# Mutating a nanobody against a bacterial pathogenicity locus protein

The target is a bacterial protein annotated as "Pathogenicity locus", and the sequence here may be just one domain of it. The site of interest combines helical surface, carrying both charged and hydrophobic side chains, with neighboring loops.

Target sequence: MESDLRQIPGVGKAVEADLHGMGIHRVEELVGQDPEELYDRLMLEQGAYVDRCMLYVFRCAVYYAEGGREPEKLRWWNWKDSKTP

The binder is a 126-residue nanobody, whose framework supports three binding loops, CDR1, CDR2 and CDR3. It starts without a reliably predicted pose on the target.

Starting design: EVQLVESGGGLVQPGGSLRLSCAASGFIFDNHYMYWVRQAPGKGLEWVATIGKRGDEAYYVDSVKGRFTISRDNAKKSLYLQMNSLRAEDTAVYYCARFRSRRRYYVYSLGELIYRGQGTLVTVSS

Folding the sequences together gives this model.
């Protein structure tokens, strides 16, 4: 059975592979995960800086996994950092 | 304040074993994923292993899979790394680590992501 992770907006083949490497194989396993922790784990485990857009993808992915379906929130680029201090 | 103190390093022959320990204080240990990272002479930090909050999930860099085991004791606020079948390339200073609190600053290196202790030296040589 293919992973259901590819159902998540912004999660293509490369992002799916990254999630697999962190032990996340199904959408339900993203429920309750901290997107900041996922992003930091990815950078630590890869030993390299990862573009901050990956954090936005992870924020969107957790929202989706927790049942979120609002069209604007399924656009991963809308999860960029707040402009307020 | 966050404090991490590593111990258990030493000189061993190839094929030998060591068990590293880390005493944690100054934070709620159970709320954090914990990590072992290492730094070989003249090299940057390298991730070694990850353990989840309850100790029921663990992940390893490919070069140590099957040889190293990460574990934790939340009651003792302690992290461990059992290292078996040691090789010369495992020679490094080993650090117990957790991620720093949420930040909005641009990150230049792995060292900026983590709290770590002073480390414990593991030397594997004939």
């Amino acid at each position: 059975m293919e992973s259901d992770l590819r159902q998540i907006p912004g999660v293509g083949k490369a992002v799916e592979a990254d999630l697999h490497g962190m032990g996340i194989h199904r959408v339900e396993e993203l429920v309750g995960q901290d997107p900041e922790e996922l992003y930091d784990r990815l950078m630590l485990e890869q030993g390299a800086y990862v573009d901050r857009c990956m954090l936005y993808v992870f924020r969107c992915a957790v929202y989706y996994a927790e049942g979120g379906r609002e069209p604007e929130k399924l656009r991963w680029w809308n999860w960029k950092d707040s402009k307020t201090p | 304040e966050v404090q991490l103190v590593e111990s258990g390093g030493g000189l061993v022959q190839p094929g030998g074993s060591l068990r590293l320990s880390c005493a944690a204080s100054g934070f709620i240990f159970d709320n954090h994923y914990m990590y072992w990272v290492r730094q070989a002479p003249g090299k940057g930090l390298e991730w070694v292993a990850t353990i989840g909050k309850r100790g029921d999930e663990a992940y390893y860099v490919d070069s140590v899979k099957g040889r190293f085991t990460i574990s934790r004791d939340n009651a003792k606020k302690s992290l461990y790394l059992q290292m078996n079948s040691l090789r010369a390339e495992d020679t490094a200073v080993y650090y117990c680590a957790r991620f720093r609190s949420r930040r909005r600053y641009y990150v230049y290196s792995l060292g900026e992501l983590i709290y770590r202790g002073q480390g414990t030296l593991v030397t594997v040589s004939s």

All structures and binding outcomes here are computed predictions, not measurements. Each mutant is built on the best design so far, the incumbent, and compared with it. Residues are numbered sequentially along each chain, with no antibody numbering scheme, and mutations are always in the binder.

## Y33K

Should Y33K be avoided? Yes, predicted binding drops. The mutation trades an aromatic ring in CDR1 for a flexible, positively charged chain. Neither version settles into a dependable pose, so contacts cannot explain the loss. The starting design remains the incumbent.

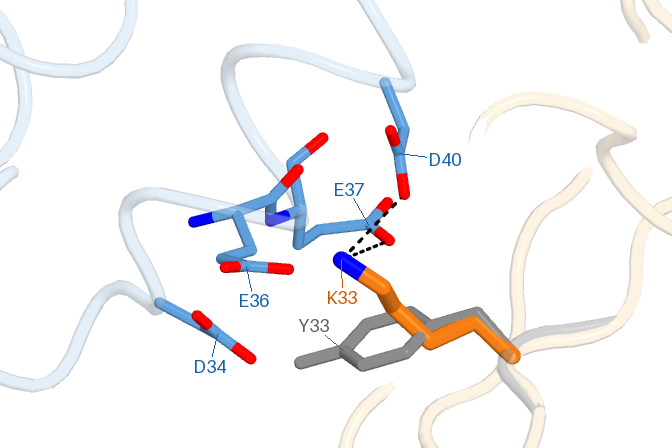
Y33K near target D34, E36, E37 and D40, with the old binder laid onto the new pose, the old side chain gray, the new one orange and target residues blue. Here and below, any dashes link polar atoms that lie close in one sampled model; some don't hold up in repeat predictions, and the text doesn't count them.

## Y35V + F99V

How does Y35V + F99V compare with the incumbent? Its predicted affinity falls short. Aromatic residues in CDR1 and CDR3 both shrink to valine, which offers less surface to bury. The pose is uncertain before and after, and the effects of the two mutations cannot be separated. Neither is kept.

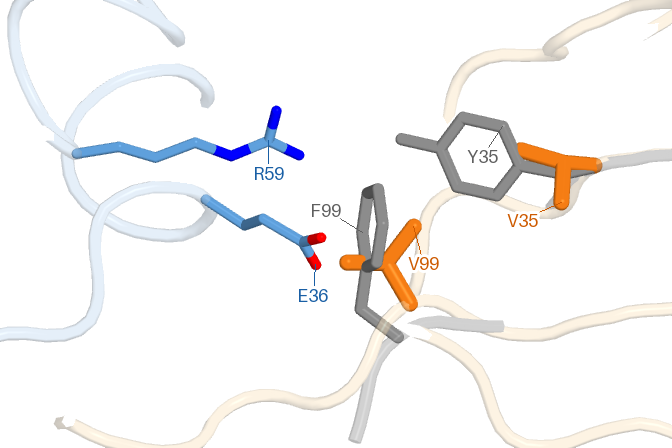
Y35V + F99V with target E36 and R59, the old binder laid onto the new pose.

## L110I

Would you expect L110I to help the binder engage the target? Yes, it is predicted to help. The nanobody now has a credible pose, with I110 in CDR3 resting against target L44 and G47.

Leucine and isoleucine are equal in size and similarly hydrophobic, but isoleucine branches closer to the backbone. That suggests shape matters at this spot. L110I is carried forward.

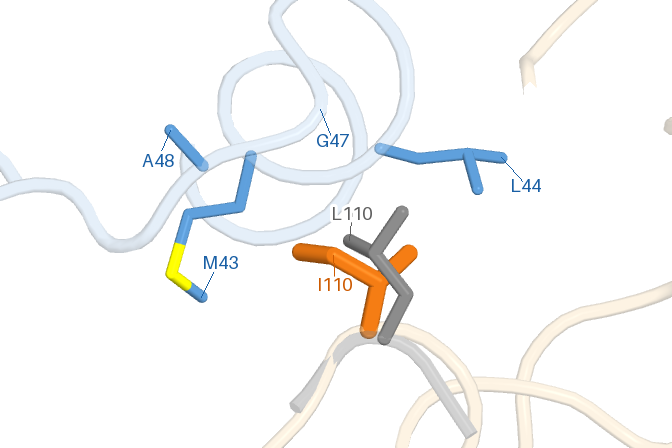
L110I beside target M43, L44, G47 and A48.

## Y105F

Is Y105F one to avoid? Not necessarily; predicted binding is about the same. In CDR3, Y105 lies against target R52 and D81 and makes a backbone hydrogen bond to R52. Phenylalanine, which lacks the hydroxyl, finds no lasting partner.

Meanwhile, the salt bridge to target D40 passes from binder R102 to R103, and R102 no longer sits near the like charge of target R52. These gains and losses may cancel. The incumbent keeps Y105.

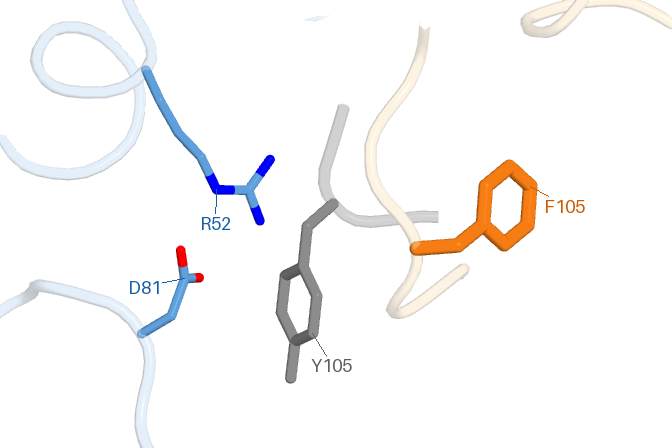
Y105F with target R52 and D81.

## Y35R

How does Y35R measure up to the incumbent? It falls far short in predicted affinity. The CDR1 tyrosine sits against target R41 and L44, and with arginine in its place the pose becomes unreliable. A positive charge probably suits neither the positive R41 nor the hydrophobic L44, so Y35 stays.

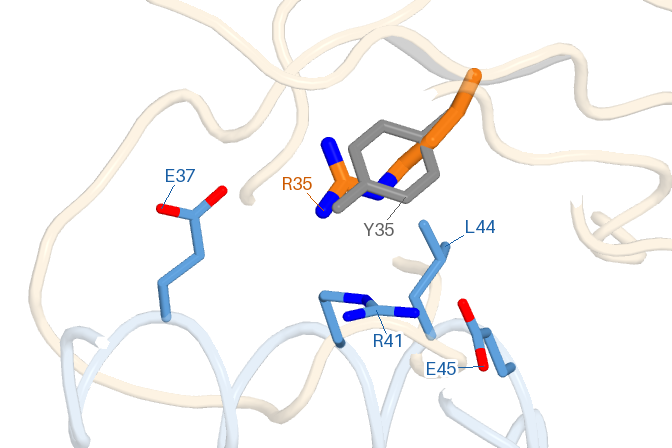
Y35R laid onto the earlier design's pose, with target E37, R41, L44 and E45.

## Y105Q + I110W

Would you expect Y105Q + I110W to improve engagement? No, it is predicted to hinder it badly. In the incumbent's CDR3, Y105 meets target R52 and D81, while I110 meets target L44 and G47. The mutant has no trustworthy pose.

Tryptophan may be too bulky for the space isoleucine fills, though losing the ring at binder position 105 could also contribute. Both mutations are discarded.

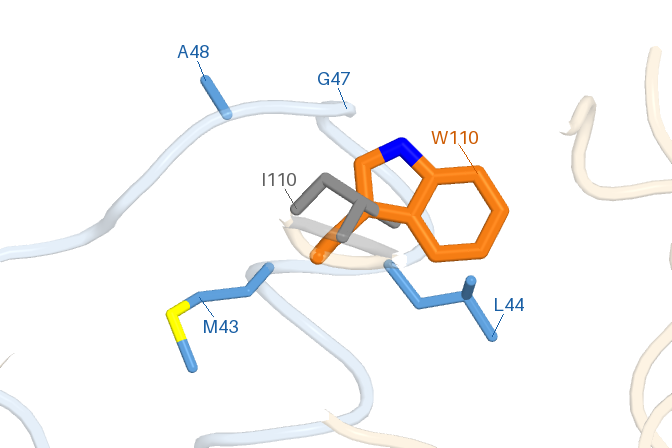
I110W beside target M43, L44, G47 and A48.

## Y59W + I110F

Should Y59W + I110F be avoided? Yes, modelled binding drops sharply. Y59 in CDR2 lies against target M22 and G23, and I110 against target L44 and G47. Enlarging both leaves the nanobody without a clear placement.

This is another loss involving an aromatic residue at binder position 110, which hints at crowding, but neither mutant isolates that change. The incumbent stands.

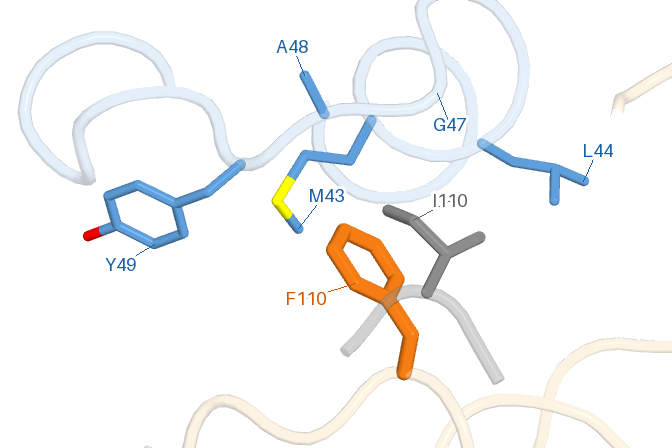
I110F laid onto the earlier design's pose, with target M43, L44, G47, A48 and Y49.

## Y35Q

Where does Y35Q stand against the incumbent? Its computed affinity is far lower, and it is dropped. Tyrosine's packing against target R41 and L44 gives way to an uncertain pose. Glutamine is neutral, so charge repulsion cannot be the whole story at this CDR1 position. The missing ring is a likelier common cause.

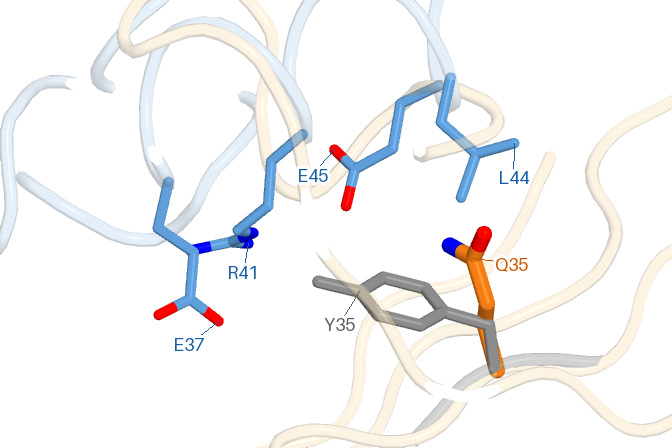
Y35Q laid onto the earlier design's pose, with target E37, R41, L44 and E45.

## L113V

Is L113V likely to help the binder engage? No, the prediction is weaker binding. L113 in CDR3 reaches target D40, M43 and L44, whereas the valine mutant cannot be placed with confidence. Valine is still hydrophobic but is shorter, and may not span that patch. L113 is retained.

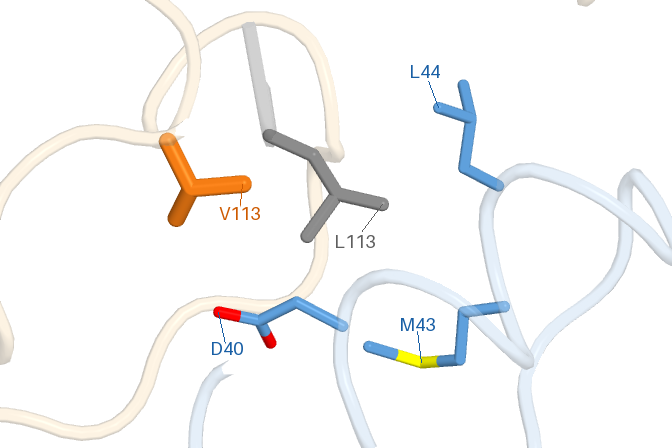
L113V beside target D40, M43 and L44.

## Y35I

Is Y35I best avoided? Yes, predicted binding falls, though less than with arginine or glutamine. Again, replacing the ring that lies on target R41 and L44 leaves no dependable pose. Isoleucine may preserve some useful hydrophobic character while lacking tyrosine's reach and flat face. Y35 stays.

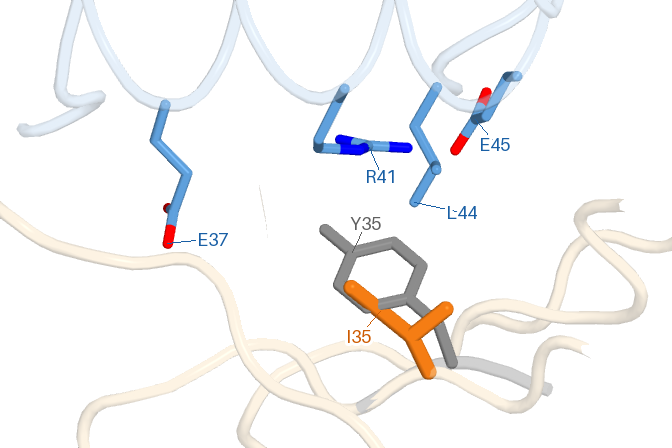
Y35I with target E37, R41, L44 and E45.

## R103E + Y106S

How does R103E + Y106S compare with the incumbent? It far outperforms it in predicted affinity. Neither new CDR3 residue holds a steady contact with the target. R103 has none beforehand either, and Y106 only grazes target R52.

The pose shifts, however. Binder Y33 moves from target R41 to E37, and binder Y35 gains both packing and a hydrogen bond with E37. Binder F99 leaves E37, and binder T50 loses its hydrogen bond to target E45.

Reversing a charge and removing a ring may change how CDR3 sits, but the contacts do not show which mutation matters. Both are carried forward.

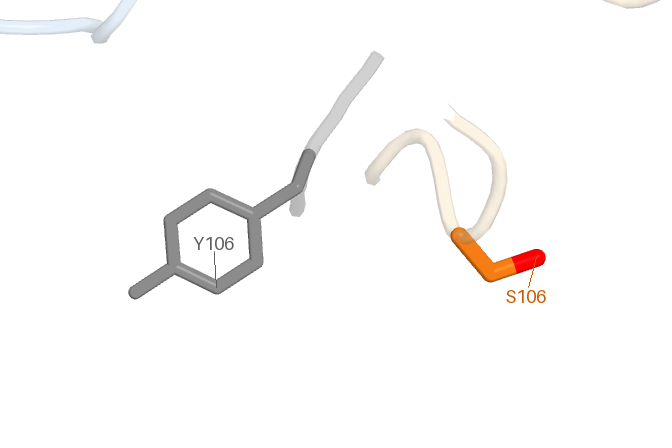
Y106S with the old binder laid onto the new pose and no target residue close enough to draw.

## Y108G + S109H

Would you expect Y108G + S109H to help? Yes, modelled engagement improves. In CDR3, Y108 leans on target Y49, whereas G108 forms a backbone-to-backbone hydrogen bond with it. S109 has no regular partner, and H109 only brushes target G47 and A48.

Nearby, binder I110 gains a backbone-to-backbone hydrogen bond with target G47, while binder Y105 gains a hydrogen bond to target D40 and packing against M43. Glycine's small size and flexibility plausibly let the two backbones meet, although histidine may contribute. Both mutations join the incumbent.

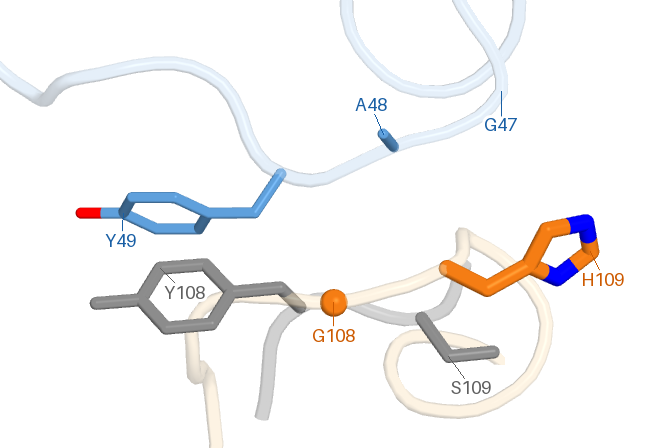
Y108G + S109H beside target G47, A48 and Y49.

## G108D

Should G108D be avoided? Yes, predicted binding falls steeply. The backbone hydrogen bond to target Y49 disappears, and aspartate makes no stable contact in return. The damage spreads: binder R102 loses a hydrogen bond to the backbone of target E36, binder Y105 loses its bond to target D40, and binder Y33 stops packing against target D34.

This single mutation supports a role for glycine itself, perhaps because the loop cannot accommodate a side chain or a charge here. G108 stays.

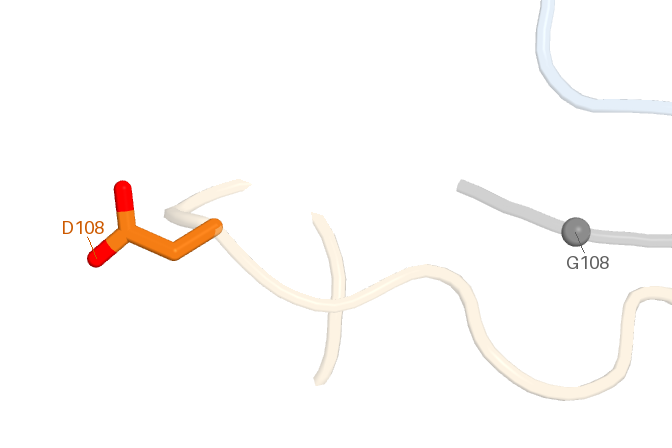
G108D with the old binder laid onto the new pose and no target residue near enough to draw.

## Y59N + G108F

How does Y59N + G108F fare against the incumbent? Its predicted affinity is much lower. In CDR2, Y59 now rests on target Q33 and R41. N59 instead touches target M22 and hydrogen bonds to E45 and the backbone of G21. In CDR3, F108 loses glycine's bond to target Y49.

The pose shifts too. Binder Y33 trades target D34 for Q33 and R41, and binder Y35 trades packing on target E37 for R41. The new contacts apparently do not repay those lost, though either mutation could be responsible. Neither is kept.

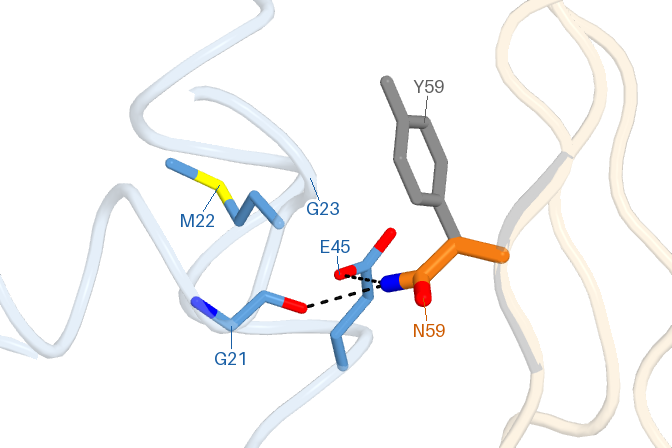
Y59N with target G21, M22, G23 and E45, the old binder laid onto the new pose.

## G108Y + I110L

Would G108Y + I110L help the binder engage? No, it is predicted to hinder binding severely. Both CDR3 positions return to their starting residues, and the pose becomes uncertain.

The incumbent bonds through these positions to the backbone of target Y49 and G47, with I110 also nestled against target M43, L44 and G47. The double reversal probably disturbs that close fit, consistent with the earlier gains. The incumbent is unchanged.

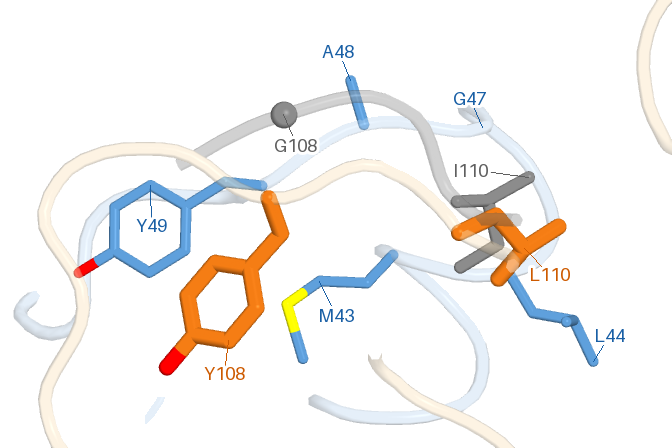
G108Y + I110L with target M43, L44, G47, A48 and Y49.

## E57N + R104Y

Should E57N + R104Y be avoided? No, it boosts predicted binding. The pair removes a negative charge from CDR2 and a positive one from CDR3, yet neither position steadily touches the target before or after. Binder Y105 gains packing against target D40, so the benefit may be indirect, but the contacts do not reveal its cause. Both mutations are kept.

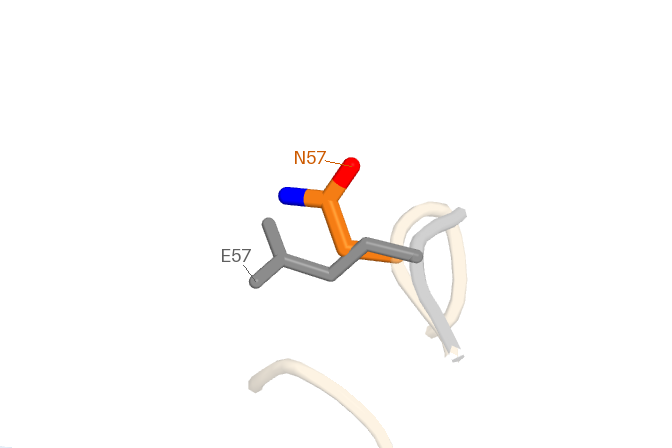
E57N, with no target residue close enough to draw.

## The resulting design

The best design carries E57N + R103E + R104Y + Y106S + Y108G + S109H + L110I. Its predicted binding is far better than the starting design's, and its interface is modelled with confidence.

Final design: EVQLVESGGGLVQPGGSLRLSCAASGFIFDNHYMYWVRQAPGKGLEWVATIGKRGDNAYYVDSVKGRFTISRDNAKKSLYLQMNSLRAEDTAVYYCARFRSREYYSVGHIGELIYRGQGTLVTVSS

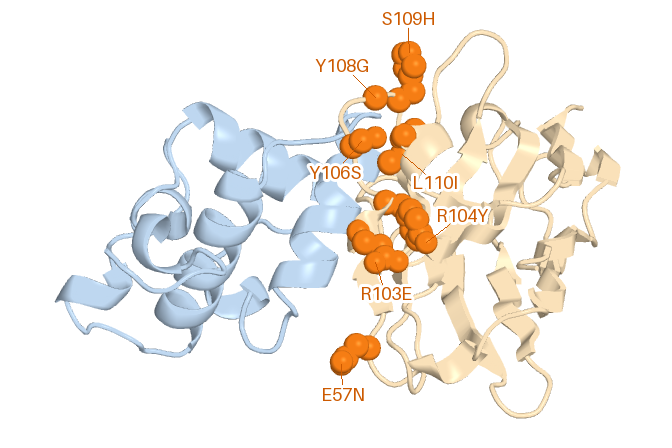
The whole final complex, with the target pale blue, the binder pale orange and side chains that differ from the start as orange spheres.

## What this target wants from a binder

The predictions favor hydrophobic cover for target L44, supplied by binder Y35, F99 and I110 together with framework V37 and W47. They also favor a CDR3 that pairs its backbone with target G47 and Y49, using glycine at binder position 108 and isoleucine at 110. Binder Y105, V107 and L113 gather around target Y49, and leucine is preferred to valine at 113, at least in the earlier pose.

The target's acidic residues are met by hydrogen bond donors and a well-placed positive charge. Binder Y33 bonds to target D34, binder Y35 and T50 to target E37, and binder Y105 to target D40, while binder R102 forms salt bridges with target E36 and D40. Elsewhere, the ring of binder Y59 covers target Q33 and R41, and framework D62 and K65 bond to target H25 and the backbone of G23, respectively.

The predictions argue against replacing binder Y35 or G108, or putting lysine at position 33. Large aromatics at 110 also look unfavorable, though they appear only in double mutants. Loop positions with no steady target contact remain worth exploring, since paired changes there can improve the predicted fit of the residues that do touch.